# Fitting a nanobody to the strands, helices and loop of a monooxygenase

This site posed a mixed chemical problem. It offered nonpolar side chains that could be buried, but among them lay acidic groups and backbone atoms that would need polar partners once water was displaced. The target was an antibiotic biosynthesis monooxygenase from Gammaproteobacteria, and the binder was a nanobody (VHH) of 118 residues.

Target sequence: MLTIMATLKVKPEYLSEYLLLAKELTRETFGKRKGCLAYSFLQQRDNPTQFVLYEQWDSQDTLNHHIQWLIEKLGPAKPDGFLPQKLMDMYQDGHVNYYRVME

Starting binder sequence: QVQLVESGGGLVQPGGSLRLSCAASGFNISNYSMNWYRQVPGQGLEWVTSIAFVNYIRYADSVKGRFTVSRDNPKSTVSLQMNSLKPEDTGVYYCMAYNELRGKDKHWGQGTQVTVSS

Folding the sequences together gives this model.
Amino acid sequence: MLTIMATLKVKPEYLSEYLLLAKELTRETFGKRKGCLAYSFLQQRDNPTQFVLYEQWDSQDTLNHHIQWLIEKLGPAKPDGFLPQKLMDMYQDGHVNYYRVME
Amino acid sequence: QVQLVESGGGLVQPGGSLRLSCAASGFNISNYSMNWYRQVPGQGLEWVTSIAFVNYIRYADSVKGRFTVSRDNPKSTVSLQMNSLKPEDTGVYYCMAYNELRGKDKHWGQGTQVTVSS
């Protein structure tokens, strides 16, 4: 099981577009994509351009299929990247951490 | 100091194998796509392979099935296993670290020479 927390800062000029995309991705991913156990965009209450994407996937393989689906949906990544360039253009900054679930 | 140091290059006969290593220091590779590029004599830089944070892997068509990339985040290393080597694989191989989410920061190694010749 993969547990991922992505801390993301969205460029202000892309905020409206990003909010629509985040809602669409949530609708099409949680309860729909094979192996998805959690998928939530969280907007910081007092800092509207700051987000956390919380994801859980049952395996590396199901996450890899989801990344491929994102590329098919949103367009190509650069050769040295793995996320659609259209999505990356909306971000100002970010980092991703992998977690283990504690009992 | 951010640093990437490649090693494992050398002279090998066609059909042979080499294993390249890239050692990172001064940063945490866990959040980086790790990449291999090569500079072939008389040509520009050519992308070879990428391995993302979540082990999403891509290869250039010219190396698929022959090359295997892997990463060991605790040891801060990336490896490139190169099998069935051909003369056209000759070049200087560079390791590059890229964090898509932190903008345009690309960190390059100094390269290691691979020569495939009879």

Every structure was predicted, and every effect came from comparing computed interfaces, with nothing measured. In each round, a script made one or two swaps in the running best. Residues were numbered sequentially along each chain, without an antibody numbering scheme.

All three binding loops took part in the starting model. CDR1 met the target strand around Val96, CDR2 lay against a helix and the loop from Lys78 to Phe82, and CDR3 reached from target Asp80 to His95.

## Along the target's strand

Round 1 combined F53L in CDR2 with G103R in CDR3, and predicted affinity rose. Binder Phe53 had rested against target Val96 and Tyr98. Leu53 lay against target Phe82 and Val96, and its backbone hydrogen-bonded to target Tyr98. Position 103 had no stable contact before or after, so a better fit of leucine was the likelier cause, though the swaps were not separated. Both were carried forward.

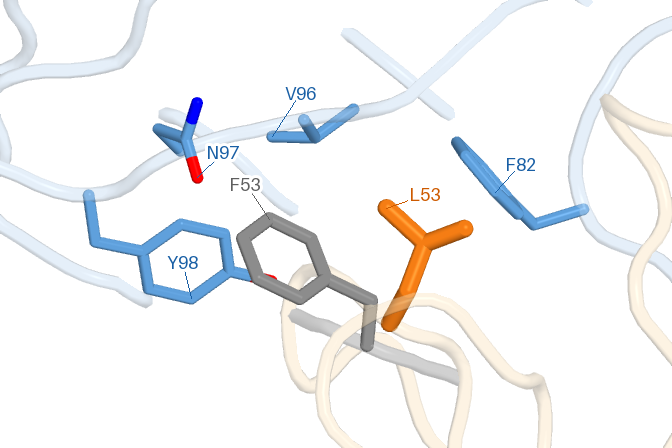
F53L is shown with target Phe82, Val96 and Tyr98, the old side chain in gray, the new one in orange and the target's residues in blue. These views use one predicted model apiece and draw its polar contacts as dashes; some don't hold up in repeat predictions, and the text doesn't count them.

Round 2 tried L101P in CDR3, and the predicted effect was negative. Proline kept leucine's packing partners and added target Tyr91, but the backbone hydrogen bond with target Gly94 disappeared. Proline lacks an amide hydrogen and restricts the backbone, either of which could explain that loss. Some CDR2 packing went too.

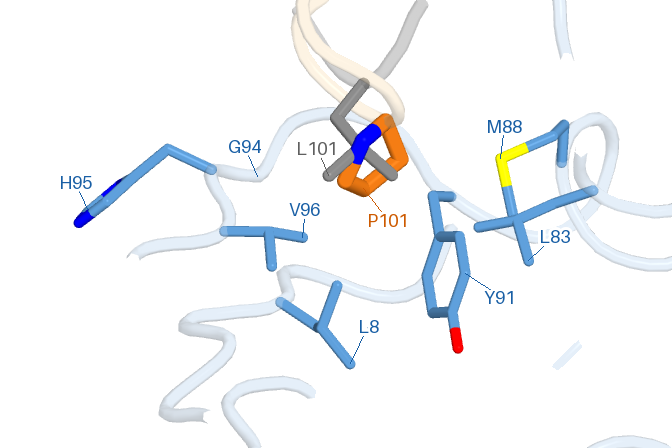
L101P is shown among target Leu8, Met88, Tyr91, Gly94 and His95.

In round 3, N31V in CDR1 left predicted affinity about the same. Binder Asn31 had touched target His95 and hydrogen-bonded to the backbone of Val96, whereas valine made no lasting contact. Asparagine's interactions apparently offered little net gain, but it stayed in the running best.

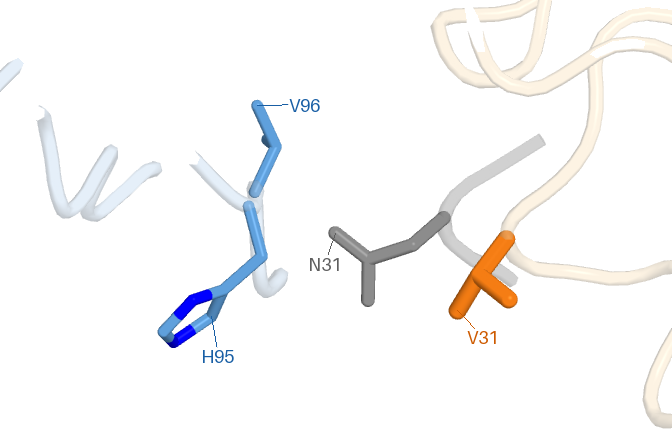
N31V is shown beside target His95 and Val96.

## CDR2 and the helix

Round 4 paired L53F with N55S and gave a poorer predicted binder. The restored phenylalanine touched only target Val96, giving up Phe82 and the backbone hydrogen bond to target Tyr98. Binder Ser55, like the asparagine before it, merely grazed the target. The contacts pointed toward position 53, without excluding a cost from serine.

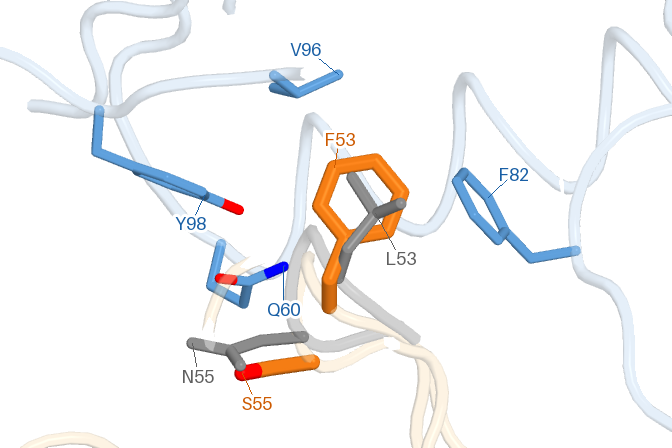
L53F and N55S are shown with target Gln60, Phe82, Val96 and Tyr98.

N55L, alone in round 5, was expected to hurt. Binder Asn55 had only brushed target Gln60, Asn64 and Tyr98, while leucine settled against Gln60. The added contact did not explain the decline, although a nonpolar side chain may have been a poor match for this polar rim.

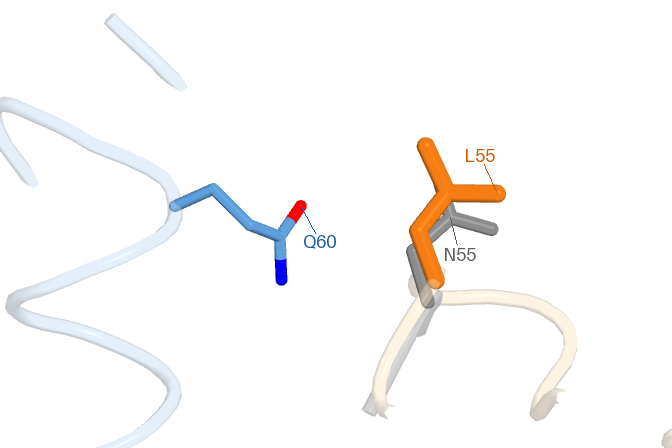
N55L is shown next to target Gln60.

Round 6 introduced V54I and Y56I, and predicted affinity fell sharply. Binder Ile54 reached target Ile67 but lost the backbone hydrogen bond to target Tyr98. Binder Ile56 kept target Asn64 and Ile67 but missed Phe82, which the tyrosine had reached. Binder Asn35 and Met96 also left target Asp80. Losing the broad aromatic ring may have loosened the fit, but neither swap was tested alone.

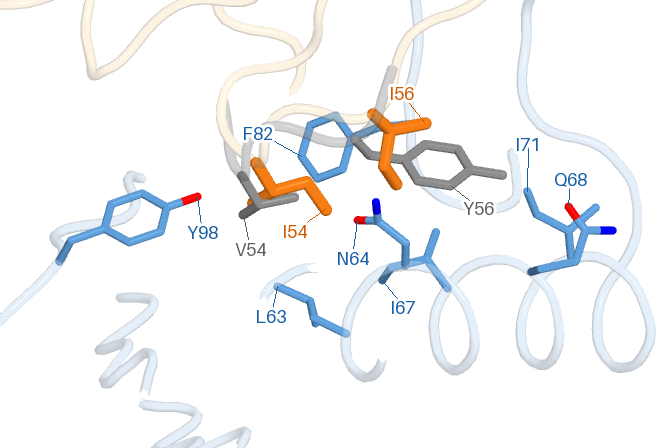
V54I and Y56I are shown with target Asn64, Ile67, Phe82 and Tyr98.

## The strand and the loop around Pro79

Round 7 made the swap L101R, with a strongly negative predicted effect. Leucine had lain among target Leu8, Met88, Gly94 and His95. Arginine gave up Leu8 and His95, picked up Tyr91, and moved its backbone hydrogen bond from Gly94 to Asp93. A charged group was probably costly to accommodate in this largely nonpolar patch.

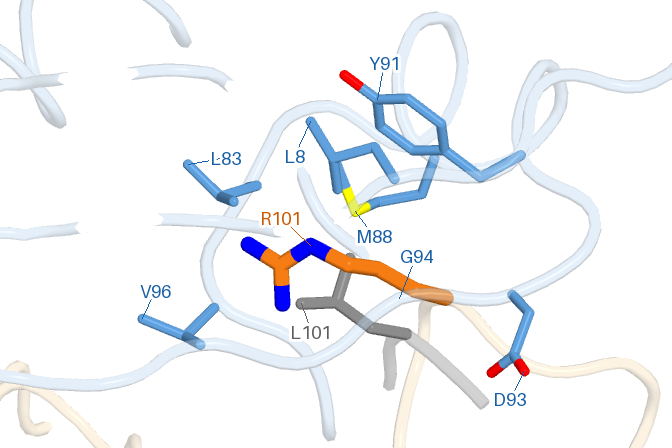
L101R is shown with target Leu8, Met88, Tyr91, Asp93 and Gly94.

In round 8, L53F with N55R lowered predicted affinity. Binder Phe53 touched target Phe82 and Tyr98 but lost Val96 and its backbone hydrogen bond, and neighboring Val54 came away from target Phe82. Binder Arg55 leaned on target Gln60, as leucine had in round 5. Either swap could have carried the cost.

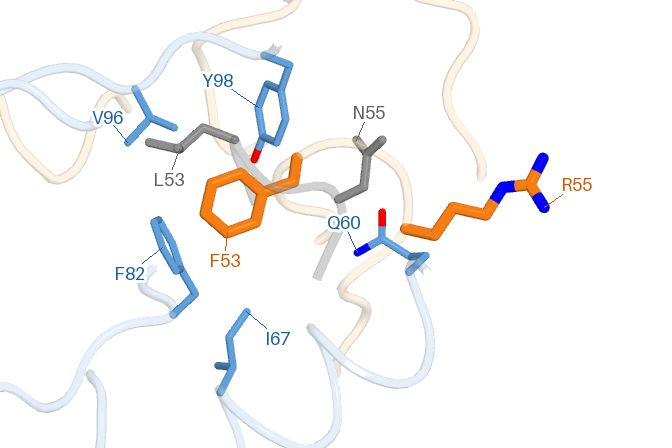
L53F and N55R are shown with target Gln60, Phe82, Val96 and Tyr98.

Round 9 combined R58F in CDR2 with R102L in CDR3 and produced a far poorer predicted binder. Binder Arg58 had hydrogen-bonded to the backbone of target Lys78, Pro79 and Gly81, and binder Arg102 had formed a salt bridge with target Asp93. The variant could not be placed reliably on the target, so its contacts were unknown. Neither new side chain can donate a hydrogen bond or pair with a charge, a plausible reason for the drop.

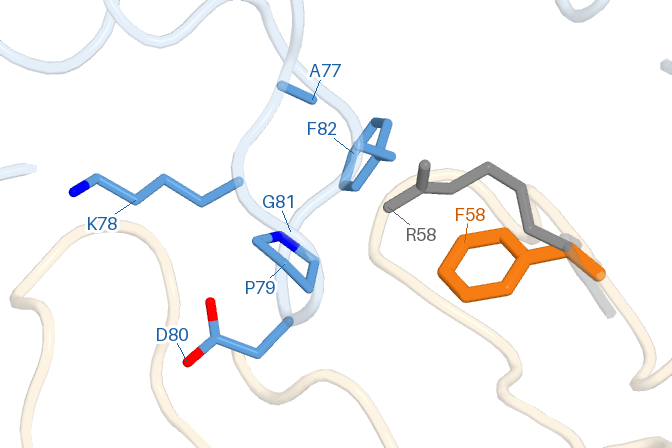
R58F is shown by the target loop from Ala77 to Phe82.

Round 10 tried N31Q, and the predicted effect was positive. Glutamine made the same contacts as asparagine, touching target His95 and hydrogen-bonding to the backbone of Val96. Its extra methylene may have allowed a more relaxed geometry, but the contacts alone did not account for the gain. Gln31 joined Leu53 and Arg103 in the running best.

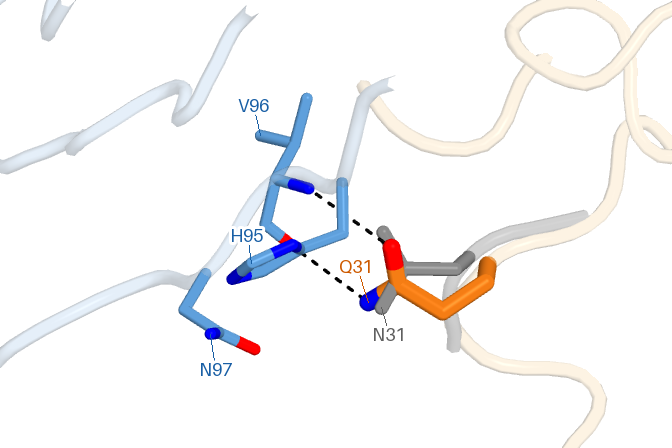
N31Q is shown beside target His95, Val96 and Asn97.

## Around target Asp80 and Asp93

In round 11, the CDR3 swaps Y98R and R102H were expected to hurt badly. Binder Tyr98 had rested on target Asp80. Arginine formed a salt bridge there, but sat near the like charge of target Lys78, and binder Lys106 lost its own bridge to Asp80. Binder His102 still touched target Asp93 without pairing with its charge. The new ion pair seemingly could not offset the repulsion and the lost bridges.

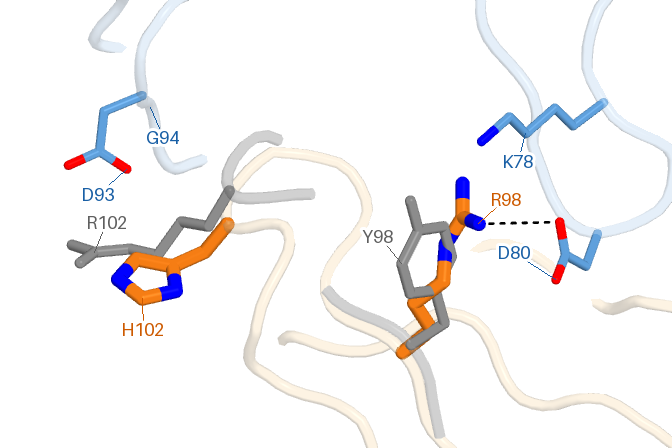
Y98R and R102H are shown with target Lys78, Asp80 and Asp93.

Round 12 joined L53F to Y98F, and predicted affinity fell. Binder position 53 still touched target Phe82 and Val96, and binder position 98 still touched Asp80, so the contacts gave no clear reason. The cost could have come from the added bulk at 53 or the missing hydroxyl at 98.

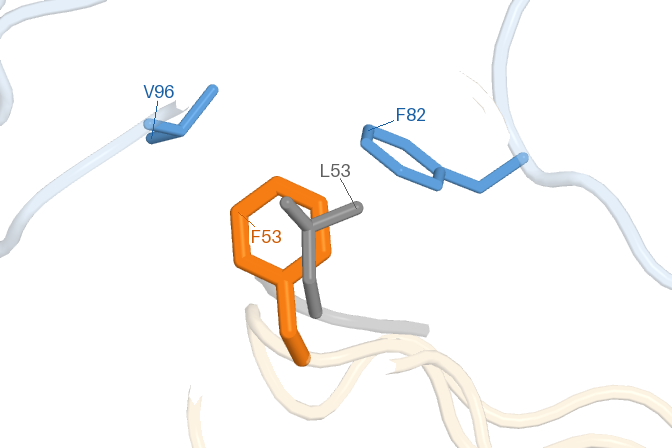
L53F is shown with target Phe82 and Val96.

## Between helix and sheet, near target Phe82

L53Y, alone in round 13, gave a poorer predicted binder. Tyrosine kept target Val96 but lost Phe82, as did binder Val54, while binder Ser33 and Ser50 came into contact with that ring. Together with the phenylalanine variants, this suggested that an aromatic ring fitted position 53 less well than leucine.

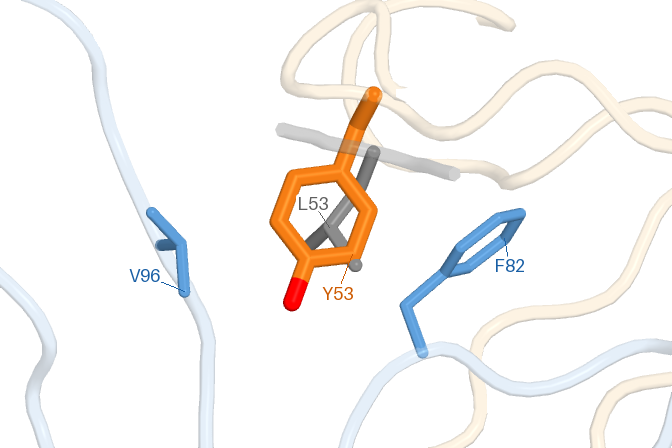
L53Y is shown with target Phe82 and Val96.

Round 14 brought V54Y and R103F, and predicted affinity rose. Binder Val54 had packed only against target Phe82. Tyrosine kept that contact and the backbone hydrogen bonds, extended to target Ile4, Leu63, Ile67 and Val96, and hydrogen-bonded to target Glu55. A ring tipped with a hydroxyl seemed well matched to a nonpolar pocket containing an acid.

Binder Arg103 had by then engaged target Met88 and Asp89, whereas Phe103 found no stable partner. Tyr54 was therefore the more plausible source of the gain, though it was not tested alone. Both swaps entered the running best.

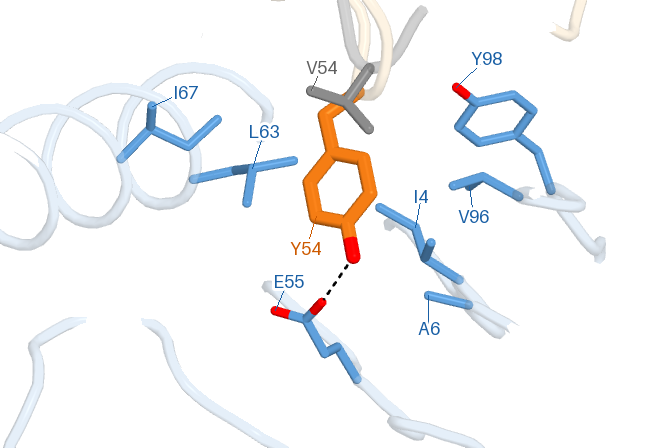
V54Y is shown among target Ile4, Glu55, Leu63, Ile67 and Val96.

For A52S with N55D in round 15, the predicted effect was negative. Binder Ala52 had sat against target Gly81 and Phe82, and serine kept only Phe82. Binder Tyr56 and Glu100 also lost contacts with that loop, while Asp55 stayed at the fringe. A hydroxyl in a snug spot or a new charge at the rim might have been responsible.

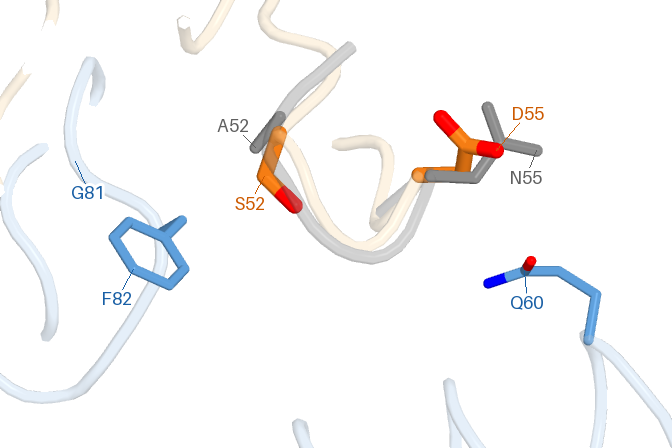
A52S and N55D are shown with target Gln60, Gly81 and Phe82.

Round 16 combined Y54V with E100T, a pair expected to hurt. Valine retained part of the pocket but lost target Glu55, Ile67 and Val96. In CDR3, Glu100 had hydrogen-bonded to the backbone of target Phe82 and Leu83, whereas threonine scarcely reached the target. The result agreed with a role for binder Tyr54, though threonine could have contributed.

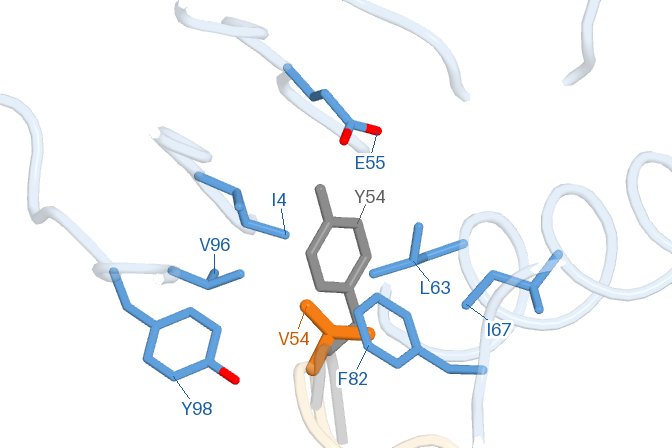
Y54V is shown among target Ile4, Glu55, Leu63, Ile67 and Phe82.

## The target loop and the patch around Leu8

In round 17, N55D and R58Y made predicted affinity fall steeply. Binder Asn55 had been peripheral, while Arg58 had hydrogen-bonded to the backbone of target Lys78 and Pro79. No trustworthy arrangement of the new complex emerged. As in round 9, this followed an aromatic replacement of Arg58, which suggested that the arginine anchored the loop, though each round included another swap.

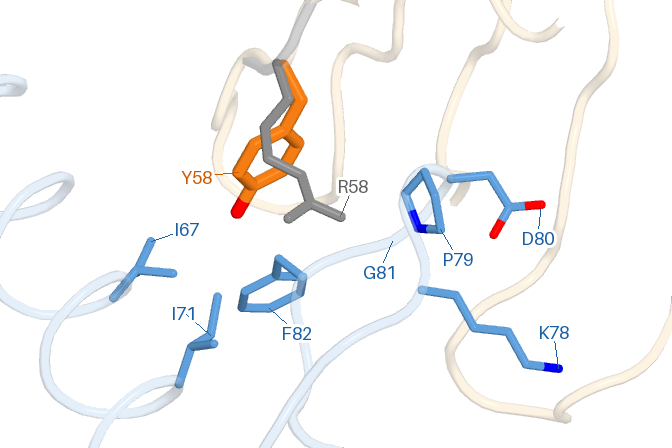
R58Y is shown near target Lys78, Pro79 and Gly81, with the variant laid onto the earlier design's pose.

Round 18 tried E100N with F103G, and the predicted effect was roughly neutral. Asparagine traded glutamate's contacts with target Gly81, Phe82, Leu83 and Met88 for a hydrogen bond to the backbone of Asp80. Binder position 103 remained unengaged. Unless the swaps offset each other, neither Glu100 nor Phe103 was essential. The running best was retained.

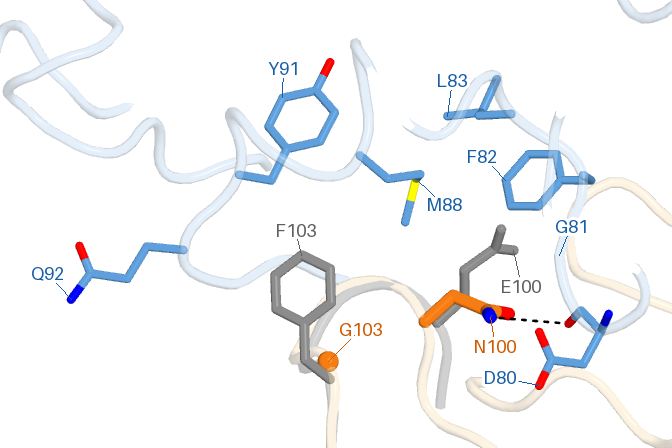
E100N and F103G are shown with target Asp80, Phe82, Leu83 and Met88.

With L101F in round 19, predicted affinity held about level. Phenylalanine kept target Leu8 and Gly94, lost His95, and added Leu83, Tyr91 and Asp93. The patch appeared to accept a larger nonpolar group without rewarding it, and the swap was not kept.

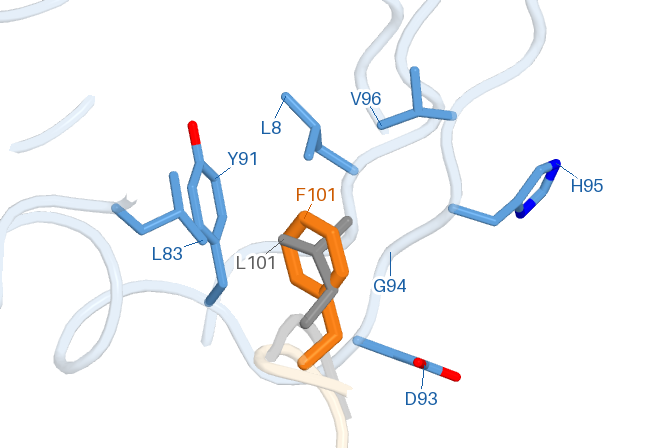
L101F is shown among target Leu8, Leu83, Tyr91, Asp93 and Gly94.

## The whole interface

The overall best was the design from round 14, which carried N31Q, F53L, V54Y and G103F relative to the start. It was a far better predicted binder than the starting nanobody, and its interface was modelled with confidence.

Final binder sequence: QVQLVESGGGLVQPGGSLRLSCAASGFNISQYSMNWYRQVPGQGLEWVTSIALYNYIRYADSVKGRFTVSRDNPKSTVSLQMNSLKPEDTGVYYCMAYNELRFKDKHWGQGTQVTVSS

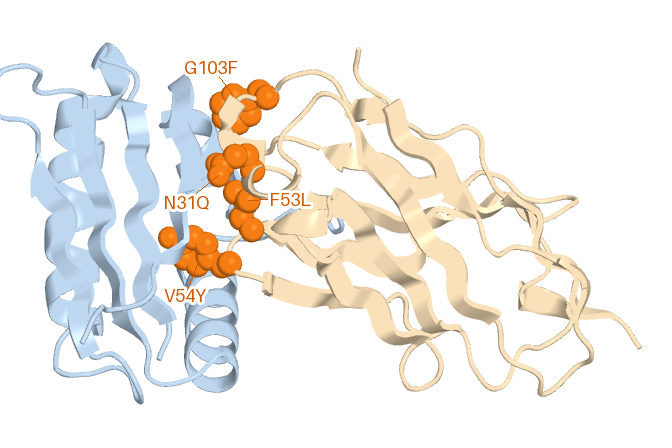
The final complex is shown with the target in pale blue, the binder in pale orange and the side chains that differ from the start as orange spheres.

In CDR2, the predictions favored leucine at 53, against target Phe82, and tyrosine at 54, filling the pocket between helix and sheet and hydrogen-bonding to target Glu55. They also favored keeping binder Ala52, Asn55, Tyr56 and especially Arg58, which held the backbone of the target loop. Except at 53 and 55, that evidence came only from paired swaps.

Along the strand, the predictions favored glutamine at binder position 31 and a nonpolar leucine or phenylalanine at 101. At the target's acids, the preferred design paired binder Arg102 with Asp93 and binder Lys106 with Asp80, with binder Tyr37 and Tyr98 also meeting Asp80. Positions 100 and 103 appeared more tolerant, since asparagine and glycine together made little difference.

The choices to avoid, by these predictions, were aromatic rings at 53 or 58, leucine at 55, proline or arginine at 101, and probably a positive charge at binder position 98, close to target Lys78. Extra contact alone did not reliably raise predicted affinity. The favored designs put well-fitting nonpolar groups on the nonpolar patches while keeping polar partners for the target's acids and backbone.